Mutating a nanobody against a DUF1801 protein

The target is a DUF1801 domain-containing protein from Rhodospirillales: MNKAVILLSRKTLYDDGSIVQVRVWSVAAPVPPSEHGYKYSLFYGRAGERMVGYDNEKGKGDHKHIRGREVPIRFETIEQLIDQFFADVAAVREGRL

The starting nanobody, numbered sequentially along its chain: DVQLVESGGGLVQAGGSLRLSCAASGFPFRYYNMYWGRQAPGKGREWVSGINPDDGSTAYASSVKGRFTISRDNAKNTLYLQMNNLKPEDTALYYCARSLSLDISGGVSYFLHWGQGTQVTVSS

Predicted structure:
């Protein structure tokens, strides 16, 4: 059994109706094909529209979604991953992505 | 590179005031809980105050409640601590820190980075 411990669970509704949801777990065994000890699901968007997404669930490894485009990413630390997620969120909100 | 640079410390008489600043760079400051902590000589770190990035809610250690006020300016990537009615026991090196923790009230701080600190010395 792969034990998962929730490390971070945060949901924010912004004034413009957009939402951030951040969930991070520590896991006893890596989520294949990832080799690190985290499971995560990071979301920014609106109902029915994912604008930014980061996840390593469902066998796809570490990857992100930007306005429907899915790309693999290189995991280094969970802090850097969360920093990059929020940088992409800021870029979308500012019209740069 | 995450950087947190504290300033505004100094020598002040008991009953006086100081305002500390923490300039943040290298991360999306707007989205992080921010904290002040302090370390008196020969003692461990003590949590002082925390502030939520979104709703602006705050929390304080009982020893400073009513005297200290934490605030932030997301446009300037800067965290502040207004310290009033200072006491000699407030003498410490003051640090700012960041976390994604949901608990701003003295809890476990995942993903912490601490600054170098700024010295506050309160004379009696």
């Amino acid at each position: 059994m792969n034990k998962a411990v929730i490390l971070l669970s945060r949901k924010t509704l912004y004034d413009d109706g957009s939402i951030v949801q951040v969930r991070v777990w520590s896991v006893a065994a890596p989520v294949p094909p990832s080799e690190h000890g985290y499971k995560y699901s990071l979301f920014y968007g609106r109902a029915g529209e994912r604008m930014v997404g980061y996840d390593n669930e469902k066998g796809k490894g570490d990857h992100k979604h930007i306005r429907g485009r899915e790309v693999p990413i290189r995991f280094e630390t969970i802090e850097q991953l969360i920093d990059q997620f929020f940088a992409d969120v800021a870029a979308v909100r500012e019209g740069r992505l | 590179d995450v950087q947190l640079v504290e300033s505004g410390g100094g020598l002040v008489q008991a009953g006086g005031s100081l305002r500390l600043s923490c300039a943040a760079s290298g991360f999306p400051f707007r989205y992080y809980n921010m904290y002040w902590g302090r370390q008196a000589p020969g003692k461990g770190r003590e949590w002082v105050s925390g502030i939520n990035p979104d709703d602006g809610s705050t929390a304080y250690a009982s020893s400073v409640k009513g005297r200290f006020t934490i605030s932030r300016d997301n446009a300037k990537n800067t965290l502040y601590l207004q310290m009033n009615n200072l006491k000699p026991e407030d003498t410490a090196l003051y640090y700012c820190a960041r976390s994604l923790s949901l608990d701003i009230s003295g809890g476990v701080s995942y993903f912490l980075h601490w600054g170098q600190g700024t010295q506050v010395t309160v004379s009696s």

Every structure and every effect on binding described here is computed, not measured.

1. Q: What happens when the binder's CDR3 loop takes the mutation Tyr110Pro? A: Predicted affinity increases, and this design becomes the baseline. Tyr110 rests against target Leu7, whereas proline only grazes target Glu79. Elsewhere, binder Leu100 gains contact with target Glu79, binder Asp54 loses its salt bridge to target Arg10, and binder Leu102 leaves target Ser9. These contacts do not readily explain the gain; proline may help by restricting the loop's backbone.

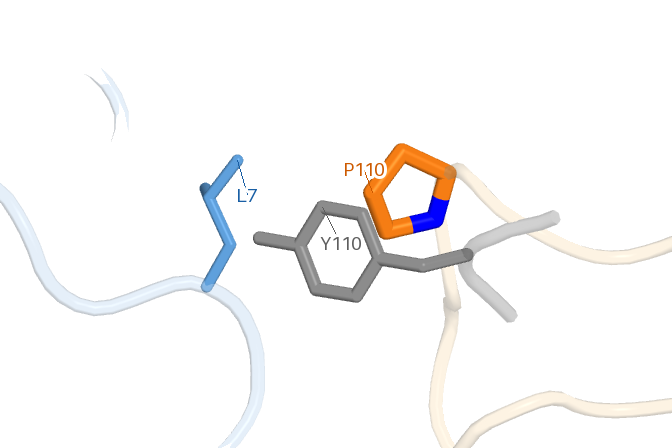
Tyr110Pro beside target Leu7, with the old side chain in gray, the new one in orange and the target residue in blue. Throughout, dashed lines are the polar contacts of just the one model drawn; some don't hold up in repeat predictions, and the text doesn't count them.

2. Q: How does Leu100Arg, also in CDR3, fare? A: It is predicted to impair binding severely and is dropped. Leu100 lies against target Leu8, Glu79 and Ile82, but with arginine the binder cannot be placed reliably. Although the glutamate offers an opposite charge, a long, charged side chain probably suits the two hydrophobic neighbors poorly.

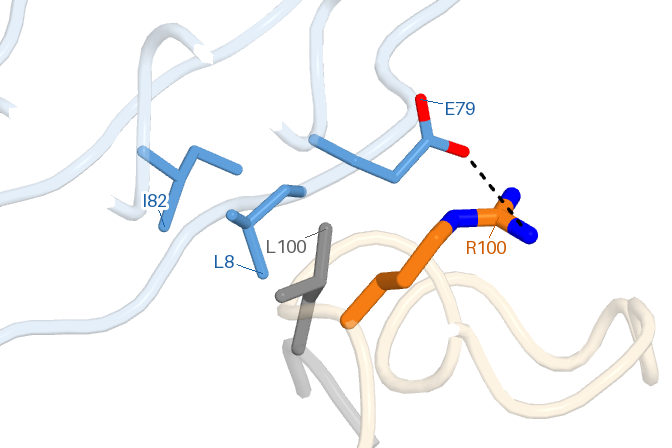
Leu100Arg with target Leu8, Glu79 and Ile82.

3. Q: What about Leu100Val together with Val108Ser? A: The pair is predicted to boost binding, and both join the baseline. Val100 gives up target Glu79 but keeps Leu8 and Ile82, and its backbone forms a hydrogen bond to target Arg10. Binder Asp54 also recovers its salt bridge to that arginine. Binder position 108 has no lasting contact before or after. The shorter valine may let the loop settle better, though neither mutation is tested alone.

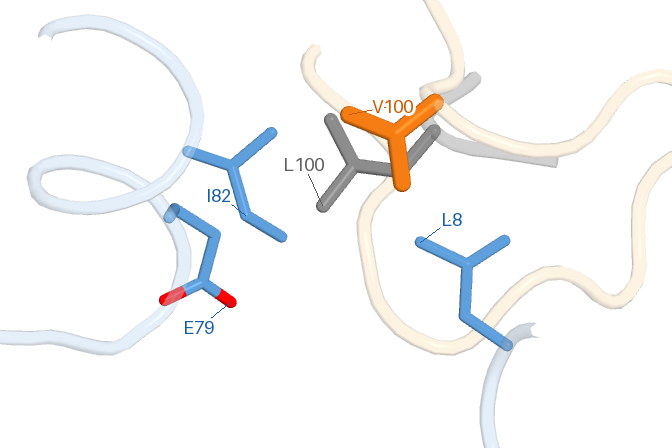
Leu100Val with target Leu8, Glu79 and Ile82.

4. Q: What follows from Phe27Asn in CDR1 plus Phe111Val in CDR3? A: Predicted affinity decreases sharply, so the baseline stays. Phe27 only brushes target Asp83, while Phe111 covers target Leu7, Leu8, Ile78 and Glu79, spanning a strand and a helix. The variant yields no trustworthy complex. Valine may be too small for that span, but losing Phe27 could also disturb CDR1.

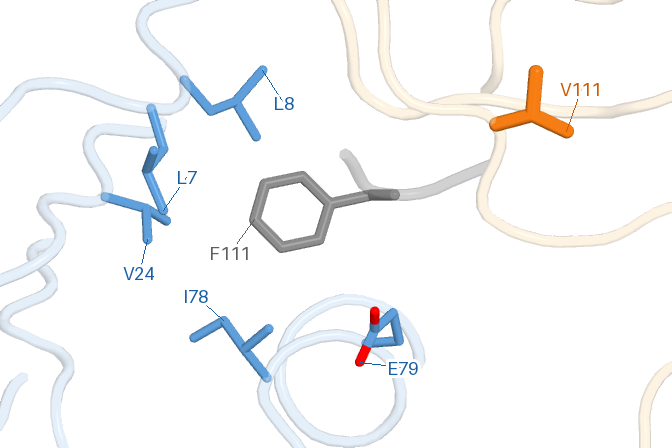
Phe111Val, laid onto the earlier design's pose, with target Leu7, Leu8, Val24, Ile78 and Glu79.

5. Q: Where does Val100Asn lead? A: The variant is predicted to bind far more weakly and is set aside. Valine supplies a nonpolar surface to target Leu8 and Ile82, and asparagine leaves the binding arrangement uncertain. The two side chains are similar in size, so polarity is the likely problem: burying an amide is costly without hydrogen-bond partners.

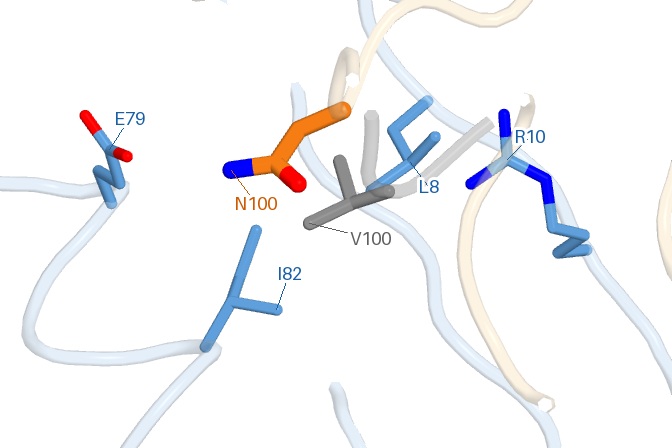
Val100Asn with target Leu8, Arg10, Glu79 and Ile82.

6. Q: Suppose Arg30Thr in CDR1 comes with Leu102Trp in CDR3? A: Together they are predicted to diminish binding greatly, and neither is kept. Threonine loses Arg30's faint contact with target Tyr14, while tryptophan lies on target Arg10 as leucine does. Hydrogen bonds vanish between binder Tyr31 and target Arg93, and between the binder's Val100 backbone and target Arg10. The bulky ring may displace the loop, but its effect cannot be separated from the threonine's.

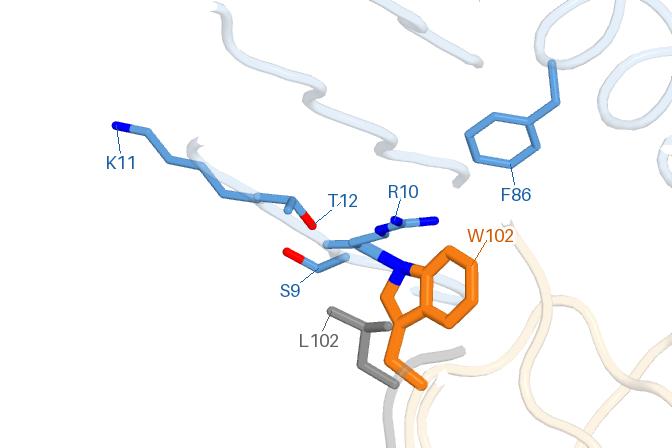
Leu102Trp with target Ser9, Arg10, Lys11, Thr12 and Phe86.

7. Q: What does Tyr32Lys do in CDR1? A: Predicted affinity decreases steeply, and tyrosine stays. Tyr32 hydrogen-bonds to target Asp83 and leans on target Phe86. Lysine makes a salt bridge to the aspartate but abandons the ring. Binder Pro28 and Tyr31 also lose target Ala87 and Val89, respectively, and the binder's Val100 backbone bond disappears. A charge pair apparently cannot repay the lost fit.

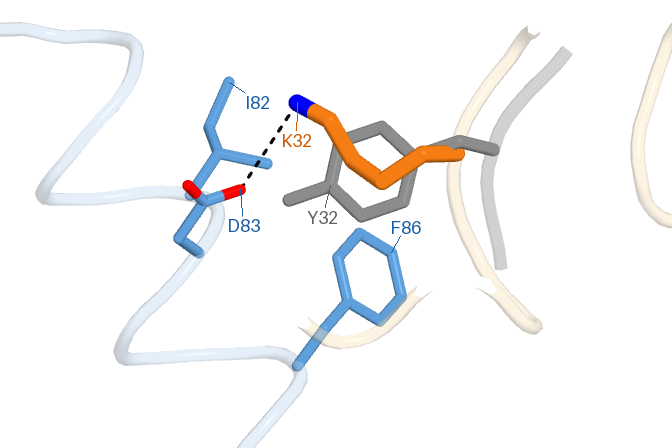
Tyr32Lys with target Ile82, Asp83 and Phe86.

8. Q: How does Pro110Leu compare with the baseline? A: It is predicted to bind more weakly, so proline remains. Leucine sits against target Leu7, which proline hardly reaches in this baseline. Both tyrosine and leucine thus make that contact yet do worse, which suggests that proline's value lies in shaping the loop.

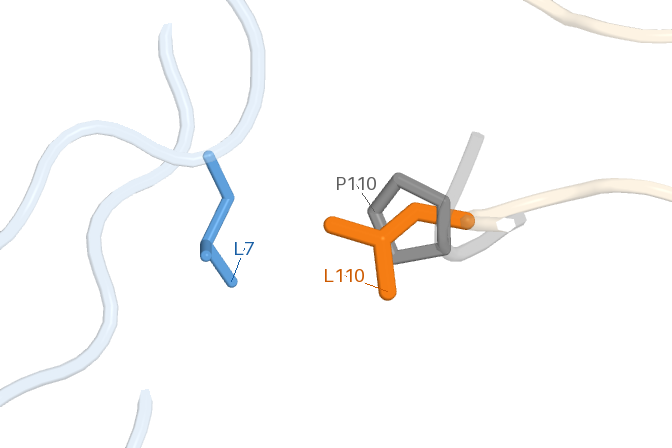
Pro110Leu beside target Leu7.

9. Q: What comes of combining Tyr32Met and Phe111Lys? A: The combination is predicted to impair binding heavily and is discarded. No dependable structure of the complex emerges, so the new contacts are unknown. Methionine lacks the hydroxyl that tyrosine can offer target Asp83, and lysine brings a charge where phenylalanine meets target Leu7, Leu8 and Ile78. Either could account for the loss.

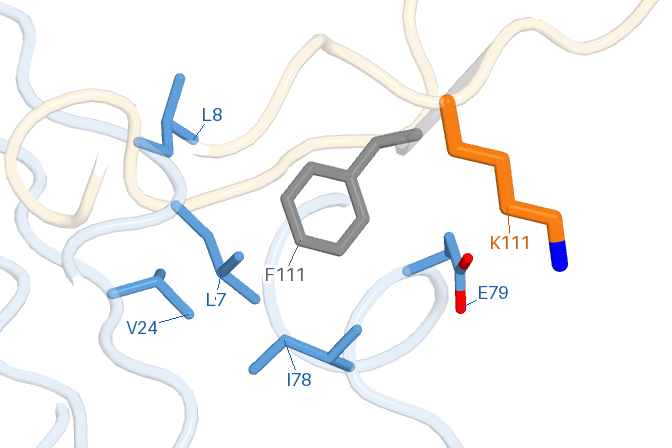
Phe111Lys, laid onto the earlier design's pose, with target Leu7, Leu8, Val24, Ile78 and Glu79.

10. Q: And Phe27Tyr paired with the CDR2 mutation Asp54Leu? A: There is a large decrease in predicted affinity, leaving the baseline unchanged. Phe27 is marginal to the interface, but Asp54 forms a salt bridge with target Arg10 and a hydrogen bond with target Thr12. Leucine's side chain can make neither. That is a plausible cause, although two residues change and the variant's placement is unresolved.

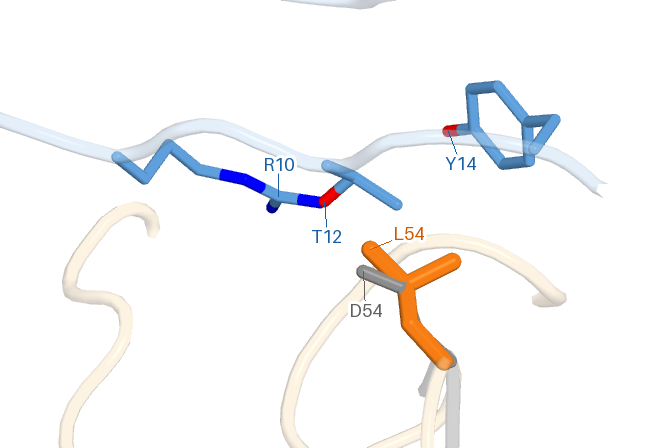
Asp54Leu, laid onto the earlier design's pose, with target Arg10, Thr12 and Tyr14.

11. Q: What is the effect of Tyr32Arg? A: It is predicted to diminish binding markedly and is not adopted. Arginine pairs with target Asp83 and touches target Ile82 instead of Phe86. Binder Arg98 gains a salt bridge to target Glu79, which binder Val100 now touches too. However, Val100 loses its backbone bond to target Arg10, and binder Phe111 leaves target Leu8. As with lysine, charge pairing seems to come at the expense of the surrounding fit.

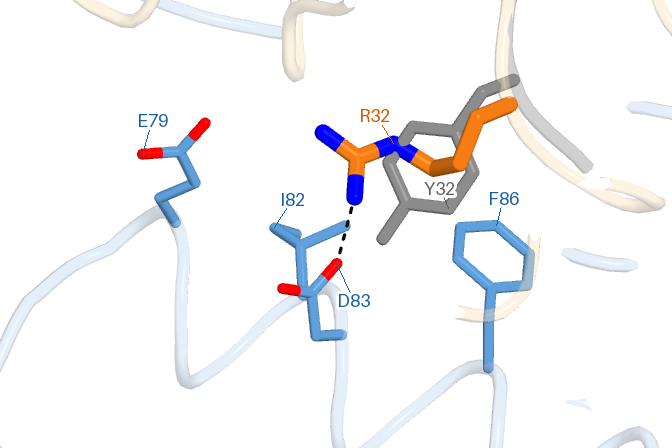
Tyr32Arg with target Glu79, Ile82, Asp83 and Phe86.

12. Q: How does the binder respond to Asp54Gln? A: It is predicted to bind much more weakly, so aspartate is retained. Glutamine still touches target Thr12 and finds a hydrogen bond to the backbone of target Leu13. It forfeits the salt bridge to target Arg10 and the hydrogen bond to Thr12, while binder Pro28 slips off target Ala87. This site appears to need a short, negatively charged group, beyond mere polarity.

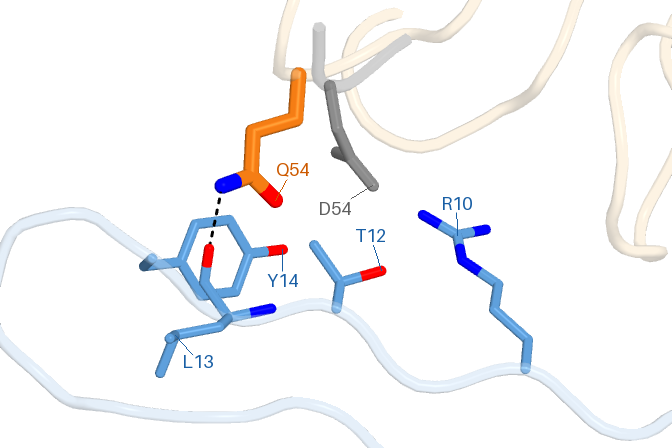
Asp54Gln with target Arg10, Thr12, Leu13 and Tyr14.

13. Q: Suppose CDR3 takes both Ser101Gln and Gly106Pro? A: They are predicted to improve binding and enter the baseline. Serine only skims target Leu8, whereas the longer glutamine lies against it and hydrogen-bonds to the backbone of target Ser9. Binder Pro110 now settles on target Leu7, though binder Tyr31 loses its bond to target Arg93. Pro106, like the glycine before it, has no steady target partner but may stiffen the loop. Either mutation, or both, could supply the gain.

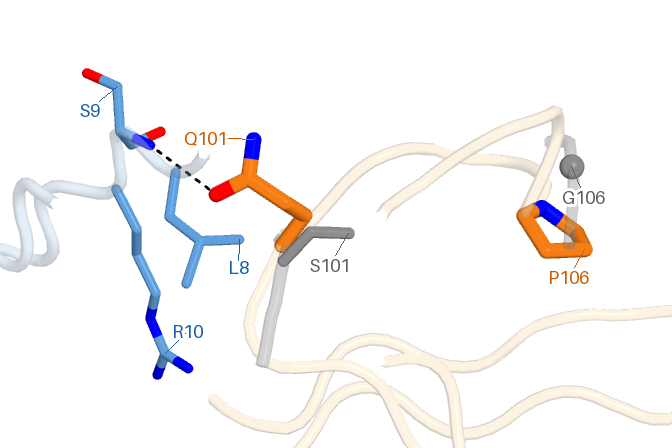
Ser101Gln and Gly106Pro with target Leu8, Ser9 and Arg10.

14. Q: What results from Pro28Leu in CDR1 plus Leu102Glu? A: Predicted affinity decreases greatly, and the baseline holds. Glu102 keeps leucine's contact with target Arg10 and adds a salt bridge, but the binder docks differently. Pro28 sits on the target helix at Asp83, Phe86 and Ala87; Leu28 instead meets target Leu7, Leu8 and Val24, with a hydrogen bond between its backbone and Leu7's. The new arrangement seems poorer overall, and which mutation drives it is unclear.

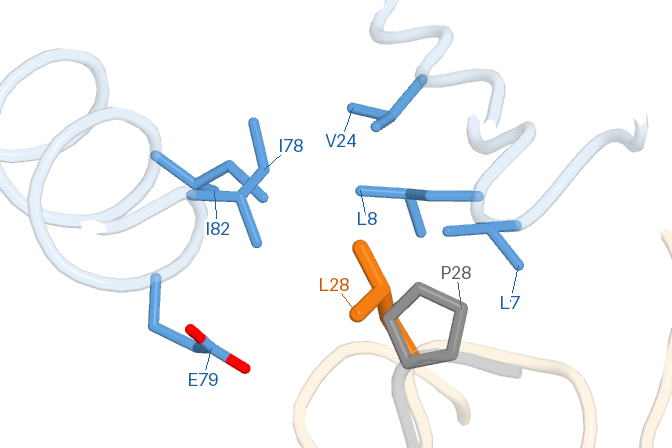
Pro28Leu, with the old binder laid onto the new pose, near target Leu7, Leu8, Val24, Ile78, Glu79 and Ile82.

15. Q: How do Tyr32Trp and Asp54Arg fare together? A: They are predicted to impair binding severely, and both are rejected. No reliable bound arrangement is found. Tryptophan may be too large for tyrosine's place by target Asp83 and Phe86, while Arg54 would put a positive charge near target Arg10, the aspartate's former partner. Their separate costs are unknown.

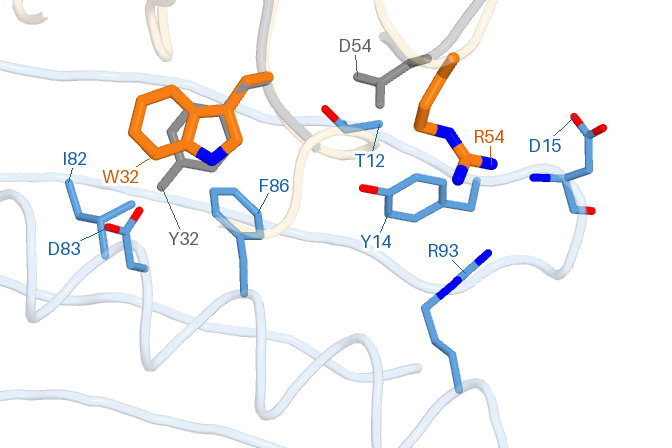
Tyr32Trp and Asp54Arg, laid onto the earlier design's pose, with target residues including Thr12, Tyr14, Asp83 and Phe86.

16. Q: What about Val100Leu with Gln101Leu? A: This variant is predicted to bind far more weakly and is not carried forward. Leu100 keeps target Leu8 and Ile82 and regains Glu79, but lacks the backbone bond to target Arg10. Leu101 scarcely reaches target Leu7 and Leu8 and loses the bond to target Ser9, while binder Pro110 comes off Leu7. Extra hydrophobic surface seems a poor substitute for these hydrogen bonds.

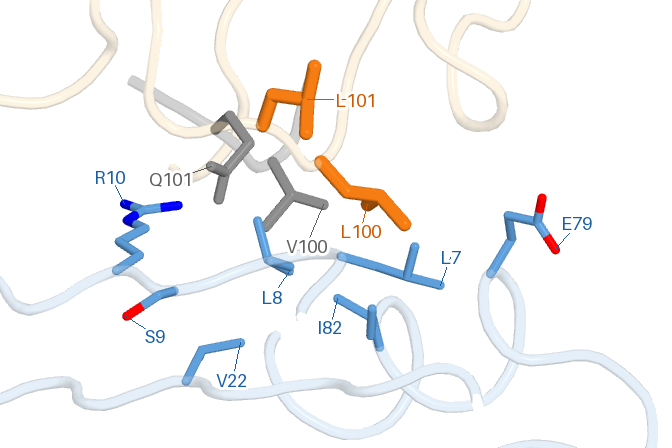
Val100Leu and Gln101Leu with target Leu7 through Arg10, Val22, Glu79 and Ile82.

17. Q: What happens with Val100Ile and Phe111Leu? A: Predicted affinity decreases sharply, and the baseline stands. Isoleucine preserves valine's contacts, but Leu111 holds only target Leu8 and Glu79, losing Leu7 and Ile78. Binder Tyr31 gains target Tyr14, while binder Pro28 loses target Asp83 and binder Gln101 its bond to target Ser9. The contacts point toward the missing aromatic ring, although isoleucine's added bulk may contribute.

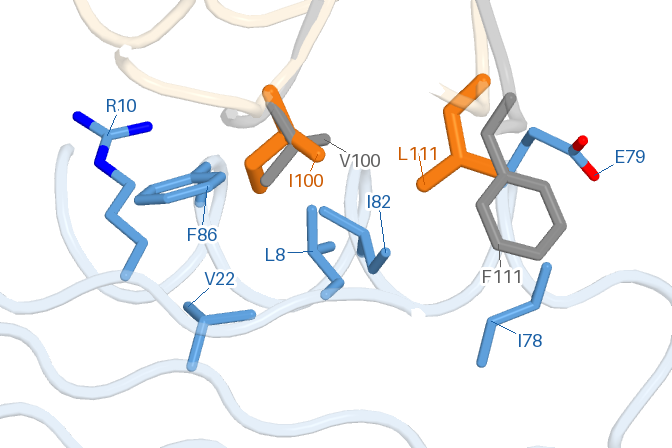
Val100Ile and Phe111Leu with target Leu8, Arg10, Val22, Ile78, Glu79, Ile82 and Phe86.

The best design comes from round 13 and carries Leu100Val, Ser101Gln, Gly106Pro, Val108Ser and Tyr110Pro. It is predicted to bind much more tightly than the starting nanobody, and its interface is modelled with confidence.

Its sequence: DVQLVESGGGLVQAGGSLRLSCAASGFPFRYYNMYWGRQAPGKGREWVSGINPDDGSTAYASSVKGRFTISRDNAKNTLYLQMNNLKPEDTALYYCARSVQLDISPGSSPFLHWGQGTQVTVSS

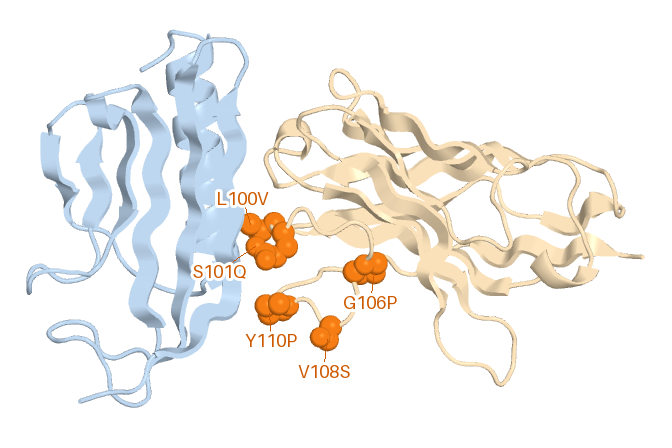
The final complex, with the target in pale blue, the binder in pale orange and the side chains that differ from the start as orange spheres.

What, then, does this target want from a binder? Along the target helix from Asp83 to Ala90, the predictions favor keeping binder Pro28, Tyr31 and Tyr32, whose rings gather around target Phe86. Binder Tyr32 also hydrogen-bonds to target Asp83, and binder Arg98 forms a salt bridge with it. The case for Tyr31 and Arg98 rests on contacts alone, since neither is mutated.

At the target's hydrophobic patch of Leu7, Leu8, Ile78 and Ile82, they favor a compact nonpolar valine at binder position 100 and a broad phenylalanine ring at 111. Along the target strand, they favor specific polar partners: binder Gln101 for the Ser9 backbone, binder Asp54 for Arg10 and Thr12, and the backbones of binder Tyr31 and Val100 for Arg10, with binder Leu102 alongside. Proline is preferred at binder position 110, probably for loop shape, while Pro106 and Ser108 are supported only as members of pairs.

The predictions argue against polar or charged side chains at binder position 100, lysine or arginine at 32, and removing the negative charge at 54. On the evidence of paired mutations, they also discourage replacing binder Phe111, Pro28 or Leu102, and they do not reward a new salt bridge that costs the packing and backbone hydrogen bonds already in place.